# Shaping a helical minibinder for a DUF5067 protein

A lone tryptophan sits on a strand of our target, a DUF5067 domain-containing protein from Bacillota. The surrounding surface mixes acidic side chains with small hydrophobic patches. The structures and binding effects described here may be plausible, but all are computed and none is measured.

Target sequence: MKKKNIIKTLGIILALTFALTACDDVETVSDTAQEVSDYAEYEKWSLQLKDSFIDEENNSLHINATYTNNSEEPTYAASCFAVRAFQNDKELTESVYLNGEDNLATEVRNGQSVDVIYSFELTDRSEAEVLVGEPTAEQATIGKKVYNLEN

The starting minibinder, 73 residues long: LEYYKKLVRDIRLEKYLTFKRIQELQQEIREGGGVNAPEKIREIEMLEEIYATLSIMIDIAKQIVPELKQAMQ

Modelled complex:
């Protein structure tokens, strides 16, 4: 285990707590989602949703995608997009079962792309709807793909 | 506004790294035949609390960022 990450995490928690006490109440307005495609863009990053595969032994759905960083700073797919999956209008839990690298924490430099995998626990074999959201407003859907899992 | 956006992105990365560390420990317990399993189980329990806390922090930040955008307009 990387003990430095735990200490860093605790420091982040404290900083966020202080920020919350300084914030005034302001009415929030959610934008309605427009018709979206399987290609999401947000600021200078993009995510192309691709095919999927099922690990039947671990009842996991794995979504292949390509993350591209067009910003000037190195970034990570895990930090730039909020990817969620749904079956029967219920959000799926992230799966811990993937053989291989998912590359979600692989550093991507300006103008480069990496193939990534998002993994979810299935509840059944109904259609899975994968939504890509903004990192700070995940319900603002900027990308979507529906996967038919009947097999 | 940009400060909170970057903070959320950093928290999402830490959440992912915490998740991967839990996965690694679970695999070590299975493959190691139980060597140091109580210590690893306690570490997993701590990491699960951190993961849940990071999820809460993201949820809270989702309320702050739209409010700041609204106030600036």
């Amino acid at each position: 285990m990387k003990k430095k990450n735990i200490i860093k995490t605790l420091g982040i928690i404290l900083a966020l707590t202080f920020a919350l006490t300084a914030c005034d109440d302001v009415e929030t307005v959610s934008d309605t989602a427009q018709e979206v495609s399987d290609y999401a863009e947000y600021e200078k990053w993009s995510l192309q949703l691709k095919d999927s595969f099922i690990d039947e032994e671990n009842n996991s759905l794995h979504i292949n995608a390509t993350y591209t960083n067009n910003s000037e700073e190195p970034t990570y797919a895990a930090s730039c997009f909020a990817v969620r999956a749904f079956q029967n209008d219920k959000e799926l839990t992230e799966s811990v079962y993937l053989n291989g690298e998912d590359n979600l924490a692989t550093e991507v430099r300006n103008g480069q792309s990496v193939d990534v995998i998002y993994s979810f626990e299935l509840t059944d074999r109904s259609e899975a709807e994968v939504l890509v959201g903004e990192p700070t407003a995940e319900q603002a859907t900027i990308g979507k793909k529906v996967y038919n899992l009947e097999n | 506004l940009e400060y909170y956006k970057k903070l959320v992105r950093d928290i999402r990365l830490e959440k992912y790294l915490t998740f991967k560390r839990i996965q690694e420990l679970q695999q070590e317990i299975r493959e190691g035949g139980g060597v140091n399993a109580p210590e690893k189980i306690r570490e997993i329990e701590m990491l699960e609390e951190i993961y849940a806390t990071l999820s809460i922090m993201i949820d809270i930040a989702k309320q702050i960022v739209p409010e700041l955008k609204q106030a600036m307009q």

Each candidate alters the current lead, and its changes carry forward only if it becomes the new lead.

## The first helix and the surface beneath it

The first candidate makes Lys20→Tyr in the binder's first helix. The lysine has no contacts to report, because the starting design cannot be placed reliably on the target. Predicted binding is far stronger, and this becomes the current lead. Tyr20 rests against target Val96 and Leu98, suggesting that a broad ring suits this hydrophobic stretch of loop better than a charged chain.

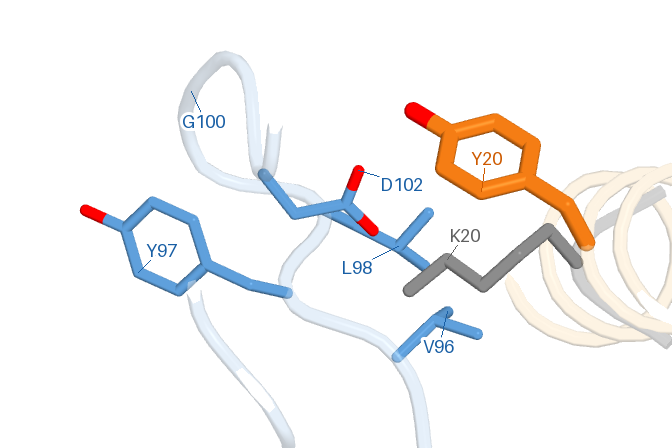
Lys20→Tyr, with the old side chain in gray, the new one in orange and target residues, including Val96 and Leu98, in blue. Here and below, any dashes link polar atoms that lie close in one sampled model; the text counts only contacts that most of the models share.

One turn along, Gln23→Lys replaces a glutamine that touches target Val96. The candidate ranks worse. Lys23 reaches both Val96 and Leu98, but the binder shifts and its Tyr20 loses Val96, so the lysine may be displacing a more useful contact.

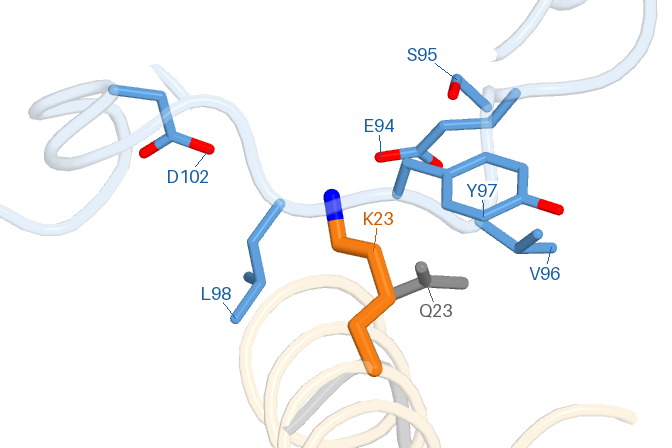
Gln23→Lys beside target Val96, Tyr97 and Leu98.

Binder Arg12 hydrogen-bonds to the target backbone at Ala78 and Phe81, forms a salt bridge with Glu138, and lies against Ser79, Ala82 and Pro135. With Arg12→Trp, predicted affinity is lower. The ring contacts Ala82, Pro135 and Glu138, but that packing probably cannot repay the lost hydrogen bonds and charge pairing.

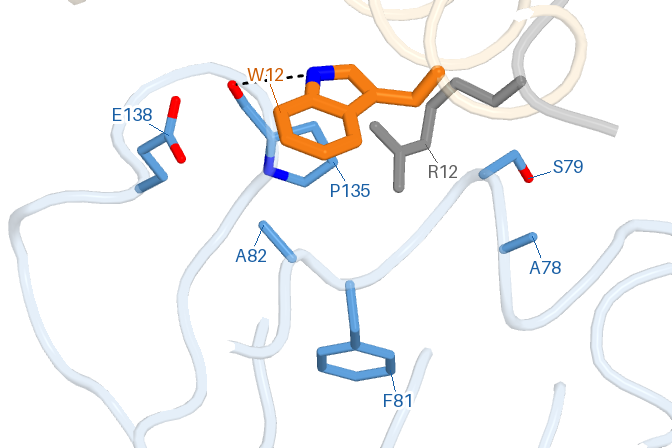
Arg12→Trp among target Ala78, Phe81, Pro135 and Glu138.

Phe19→Thr replaces a ring lying across target Glu94, Ser95 and Val96. Predicted binding is about the same. Threonine only grazes Val96, but new hydrogen bonds may compensate, from binder Gln23 to target Ser95 and from binder Arg12 to the backbone of target Pro135.

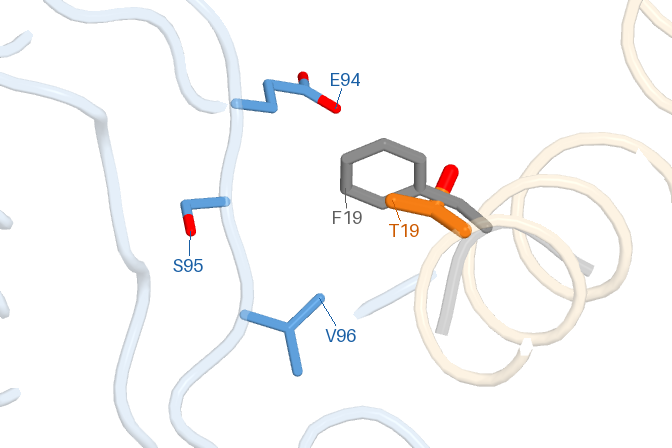
Phe19→Thr alongside target Glu94, Ser95 and Val96.

## Across the two helices

Near the end of the second helix, Gln70→Tyr changes a residue with no lasting target contact. The ranking hardly moves. The tyrosine meets target Val29, while binder Arg9 loses its backbone hydrogen bond with target Ser79, possibly an even trade.

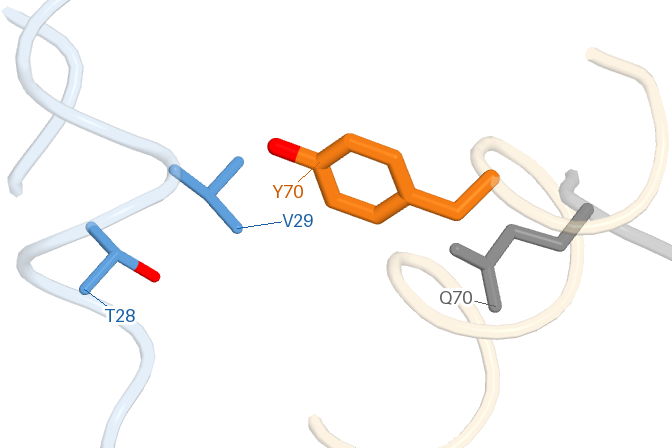
Gln70→Tyr with target Thr28 and Val29.

Back on the first helix, Leu13→Trp alters a side chain nestled against target Tyr76 and Ala105. The predicted loss is large, and the binder no longer has a reliable placement. A likely explanation is that the space fits leucine but cannot take a rigid double ring.

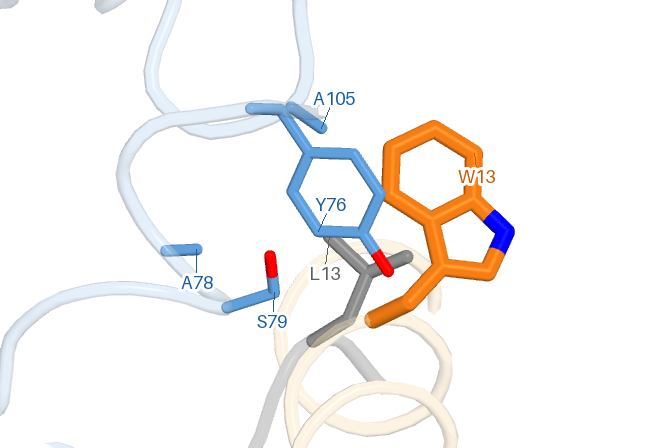
Leu13→Trp near target Tyr76 and Ala105.

Lys62→Gln removes a charge from the second helix, where the lysine touches target Thr136 and pairs with Glu138. Predicted affinity is essentially unchanged. Glutamine still contacts both residues, which suggests that this salt bridge is dispensable.

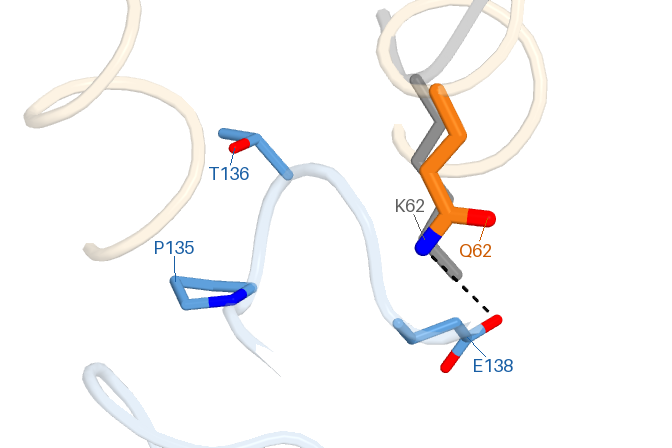
Lys62→Gln next to target Thr136 and Glu138.

Glu49→Asp shortens a second-helix side chain that has no steady partner on the target. The candidate ranks about level with the current lead. Aspartate finds no partner either, and it preserves the charge, so the interface probably feels little difference.

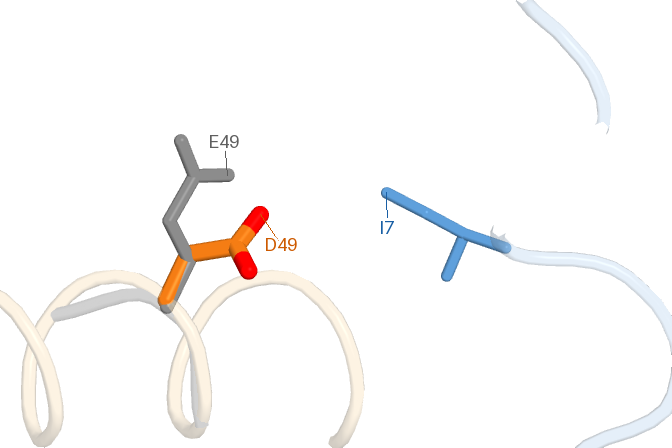
Glu49→Asp, drawn with target Ile7.

## The Val96 and Leu98 patch

Gln23→Met returns to the binder glutamine that leans on target Val96. There is no clear predicted gain or loss, and methionine keeps the same contact. With two neutral residues faring alike, the earlier setback with lysine may reflect its charge.

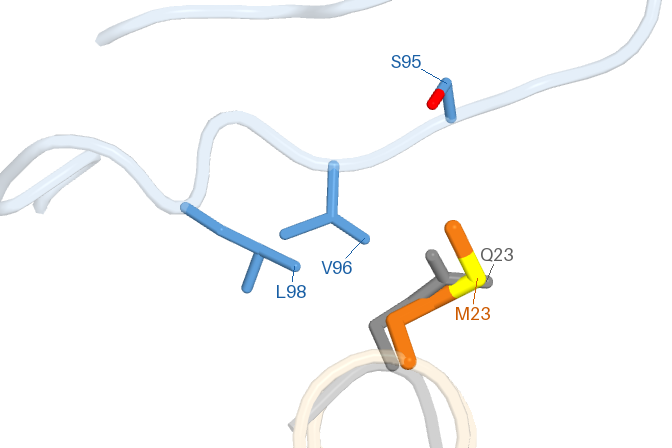
Gln23→Met beside target Ser95, Val96 and Leu98.

Tyr20→Ile puts a branched side chain in place of the ring covering target Val96 and Leu98. This candidate is predicted to bind much more weakly. Isoleucine retains only Val96, and the backbone hydrogen bond between binder Arg9 and target Ser79 disappears. Hydrophobic character alone seems insufficient without the tyrosine's reach and shape.

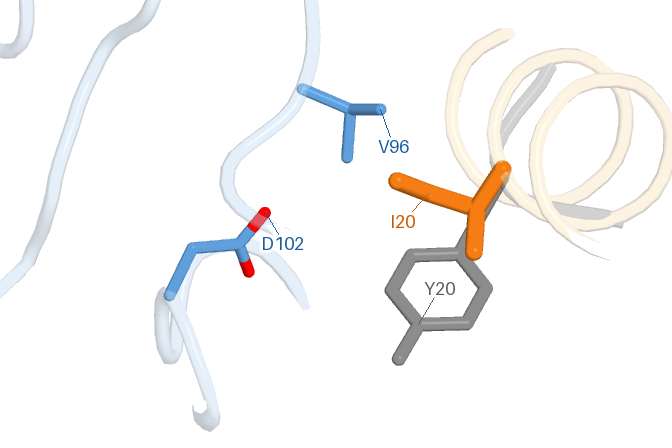
Tyr20→Ile with target Val96 and Asp102.

## The Thr136 loop and the middle of the site

Ala61→Val enlarges a second-helix residue that makes no regular contact with the target. It ranks better, so Val61 joins Tyr20 in the current lead. Valine has no steady contact either, but the binder shifts and its Leu68 meets target Thr136. The benefit is presumably indirect, perhaps through how the helices pack together.

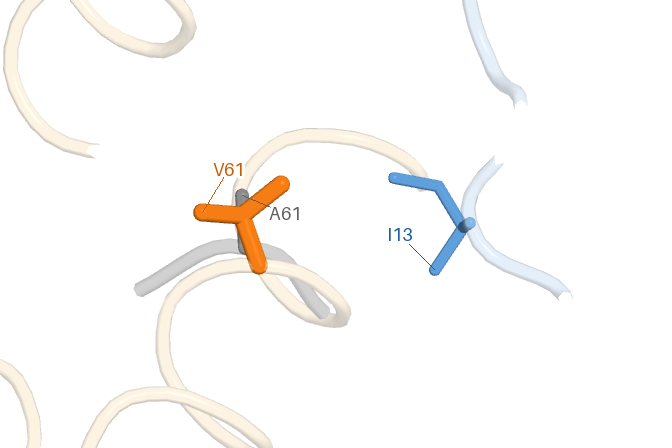
Ala61→Val, drawn with target Ile13.

Next comes Tyr16→Phe + Gln27→Arg + Pro66→Ala. On the first helix, Tyr16 sits against target Ala78, Leu104 and Ala105 and hydrogen-bonds to Asp102, while Gln27 touches target Leu98. Pro66, on the second, has no steady partner. Predicted binding is stronger, and all three changes enter the current lead.

Phe16 keeps the hydrophobic contacts without the Asp102 bond. Arg27 stays against Leu98 and adds hydrogen bonds to its backbone and to target Asn99. Ala66 remains off the interface, though replacing proline may steady the helix, and binder Val65 takes over from Leu68 at target Thr136. No single change can be given the credit.

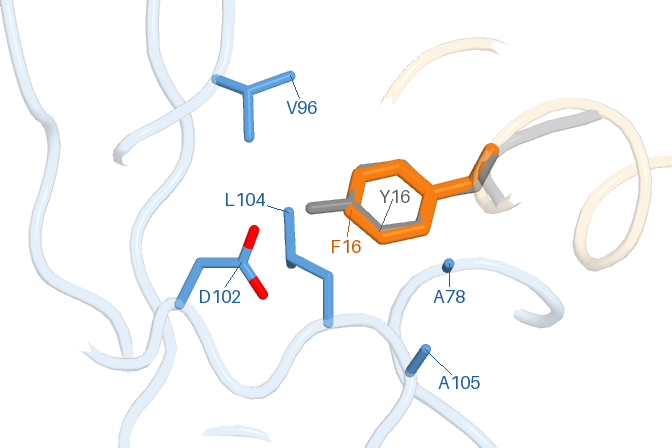
Tyr16→Phe among target Ala78, Asp102, Leu104 and Ala105.

Val8→Phe + Arg12→Tyr + Arg27→Met spans the first helix. Val8 touches target Pro135 and Thr136, Arg12 bonds to target Ala78, Phe81 and Glu138, and Arg27 to target Leu98 and Asn99. The result is a predicted loss. All three replacements still pack against the target, but the arginines' hydrogen bonds and salt bridge are gone. That plausibly matters, as with tryptophan at position 12, although the effects cannot be separated.

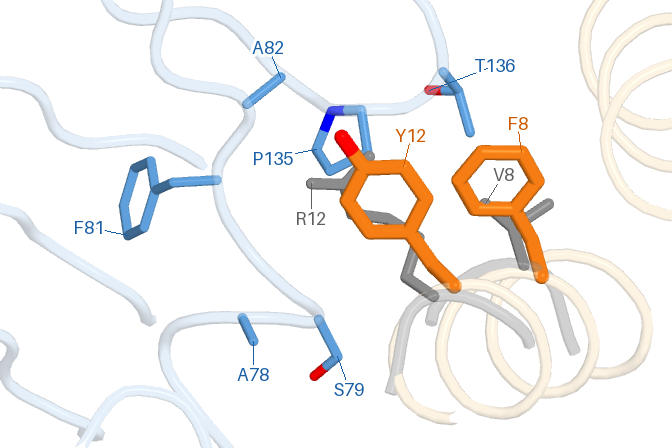
Arg12→Tyr and Val8→Phe near target Ala78, Ser79, Pro135 and Thr136.

Binder Arg9 lies against the target's tryptophan, Trp45, as well as Ser79 and Cys80, and shares a backbone hydrogen bond with Ser79. Arg9→Asn ranks far worse, leaving no dependable model of the complex. Asparagine is probably too short to cover the same surface.

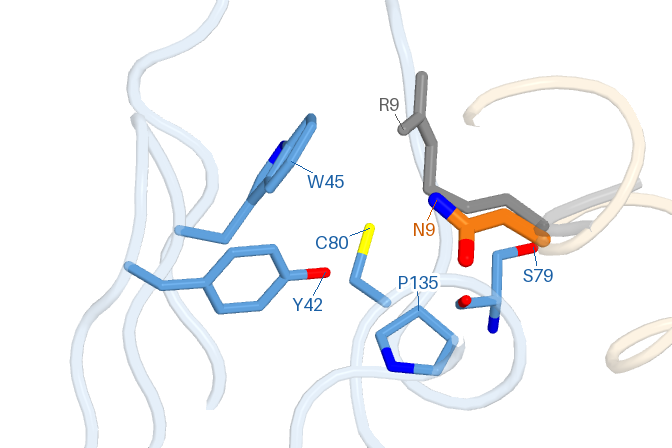
Arg9→Asn with target Trp45, Ser79 and Cys80.

Phe16→Val exchanges the ring that meets target Ala78, Leu104 and Ala105 for a smaller hydrophobic group. Predicted affinity is much lower. Valine reaches only Ala78, and binder Tyr20 leaves target Leu98 and bonds to Asp102. The ring at position 16 appears both to fill this patch and to keep neighboring contacts aligned.

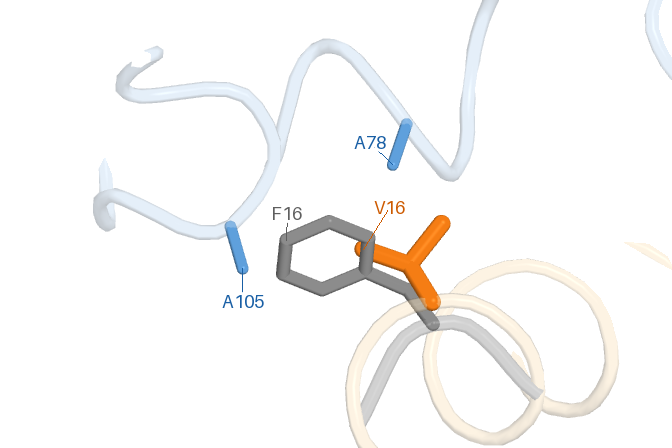
Phe16→Val beside target Ala78 and Ala105.

## The aromatic contacts and their flanks

Tyr20→Lys restores the starting residue where the current lead contacts target Val96 and Leu98. Predicted binding is far weaker. Lysine forms a salt bridge with target Asp102 but abandons both hydrophobic partners, and binder Arg27 loses its bond to the Leu98 backbone. Even on an acidic target, a charge pair seems a poor substitute for this packing.

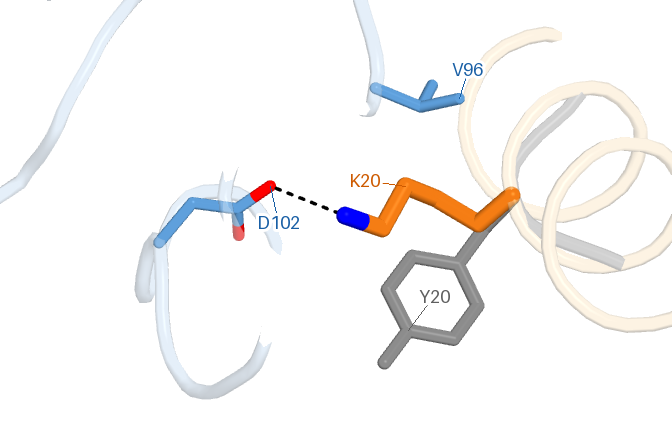
Tyr20→Lys with target Val96 and Asp102.

Late in the second helix, Lys69→Gln changes a residue that just brushes target Thr136. The candidate ranks much the same. Glutamine has no lasting contact, and there was probably little to lose.

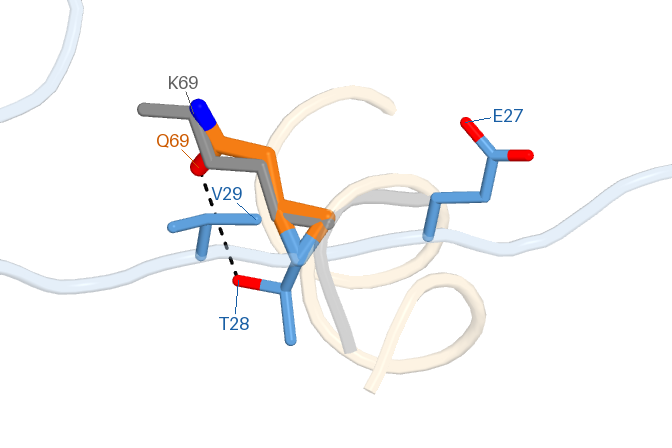
Lys69→Gln with target Glu27, Thr28 and Val29.

Val8→Ile + Leu13→Val + Tyr20→Phe alters residues facing three target patches: Pro135 and Thr136, Tyr76 and Ala105, and Val96 and Leu98, respectively. A large predicted loss follows, and the binder cannot be positioned with confidence. No contacts are available to explain why, but chemically similar swaps can evidently be costly in combination.

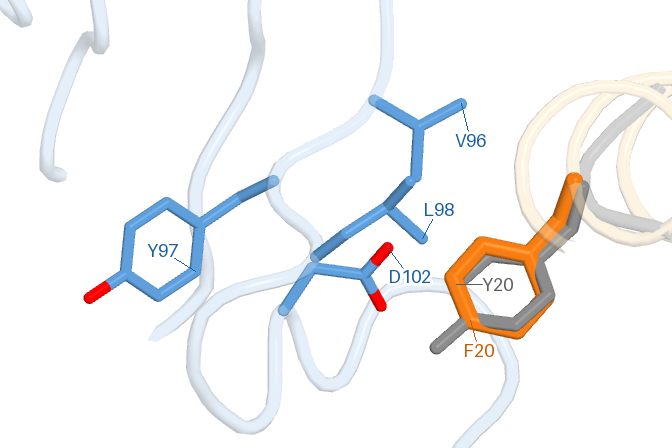
Tyr20→Phe near target Val96, Leu98 and Asp102.

Arg9→Pro + Phe16→Tyr + Arg27→Gln changes the arginine on target Trp45, the ring on Ala78, Leu104 and Ala105, and the arginine bonded to Leu98 and Asn99. This candidate is predicted to bind far more weakly. Pro9 touches only target Ser79, Tyr16 regains its bond to Asp102, and Gln27 contacts Leu98 without hydrogen bonds. Proline is a natural suspect, since it disrupts helices and the other two residues appeared in earlier leads, but it is not tested alone.

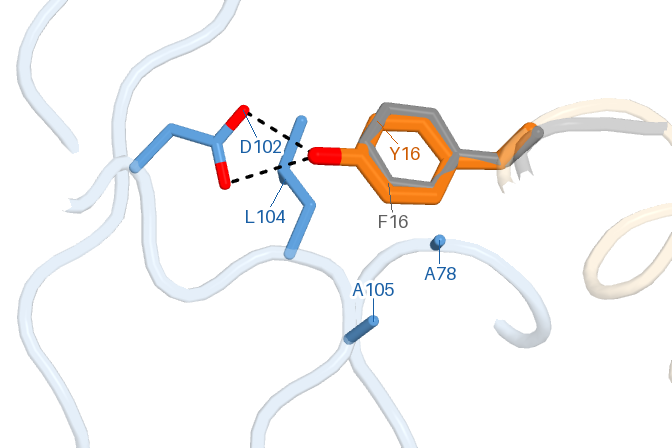
Phe16→Tyr among target Ala78, Asp102, Leu104 and Ala105.

## The interface as a whole

The best design carries Tyr16→Phe + Lys20→Tyr + Gln27→Arg + Ala61→Val + Pro66→Ala. It ranks far better than the start and has a confidently predicted interface.

Its sequence: LEYYKKLVRDIRLEKFLTFYRIQELQREIREGGGVNAPEKIREIEMLEEIYATLSIMIDIVKQIVAELKQAMQ

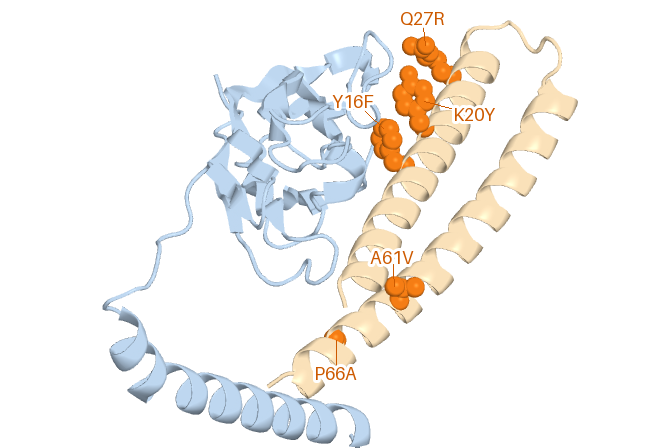
The final complex, with the target in pale blue, the binder in pale orange and side chains that differ from the start as orange spheres.

The predictions favor a first helix with aromatic rings in the middle of its binding face: tyrosine at position 20 over target Val96 and Leu98, and phenylalanine, or possibly tyrosine, at 16 over Ala78, Leu104 and Ala105. Beside them, they favor leucine at 13 against target Tyr76.

Arginines flank this hydrophobic center. Binder Arg9 supplies a long side chain against target Trp45, and Arg12 bonds to the target's backbone and Glu138. Arg27 bonds to the Leu98 loop, though its support comes only from combined changes. The second helix appears more forgiving, with valine preferred over alanine at 61, and there is also some latitude at first-helix positions 19 and 23.

The predictions argue against lysine or isoleucine at 20, valine at 16, tryptophan at 13, lysine at 23, a short side chain at 9, and trading the polar bonds of Arg12 for aromatic bulk.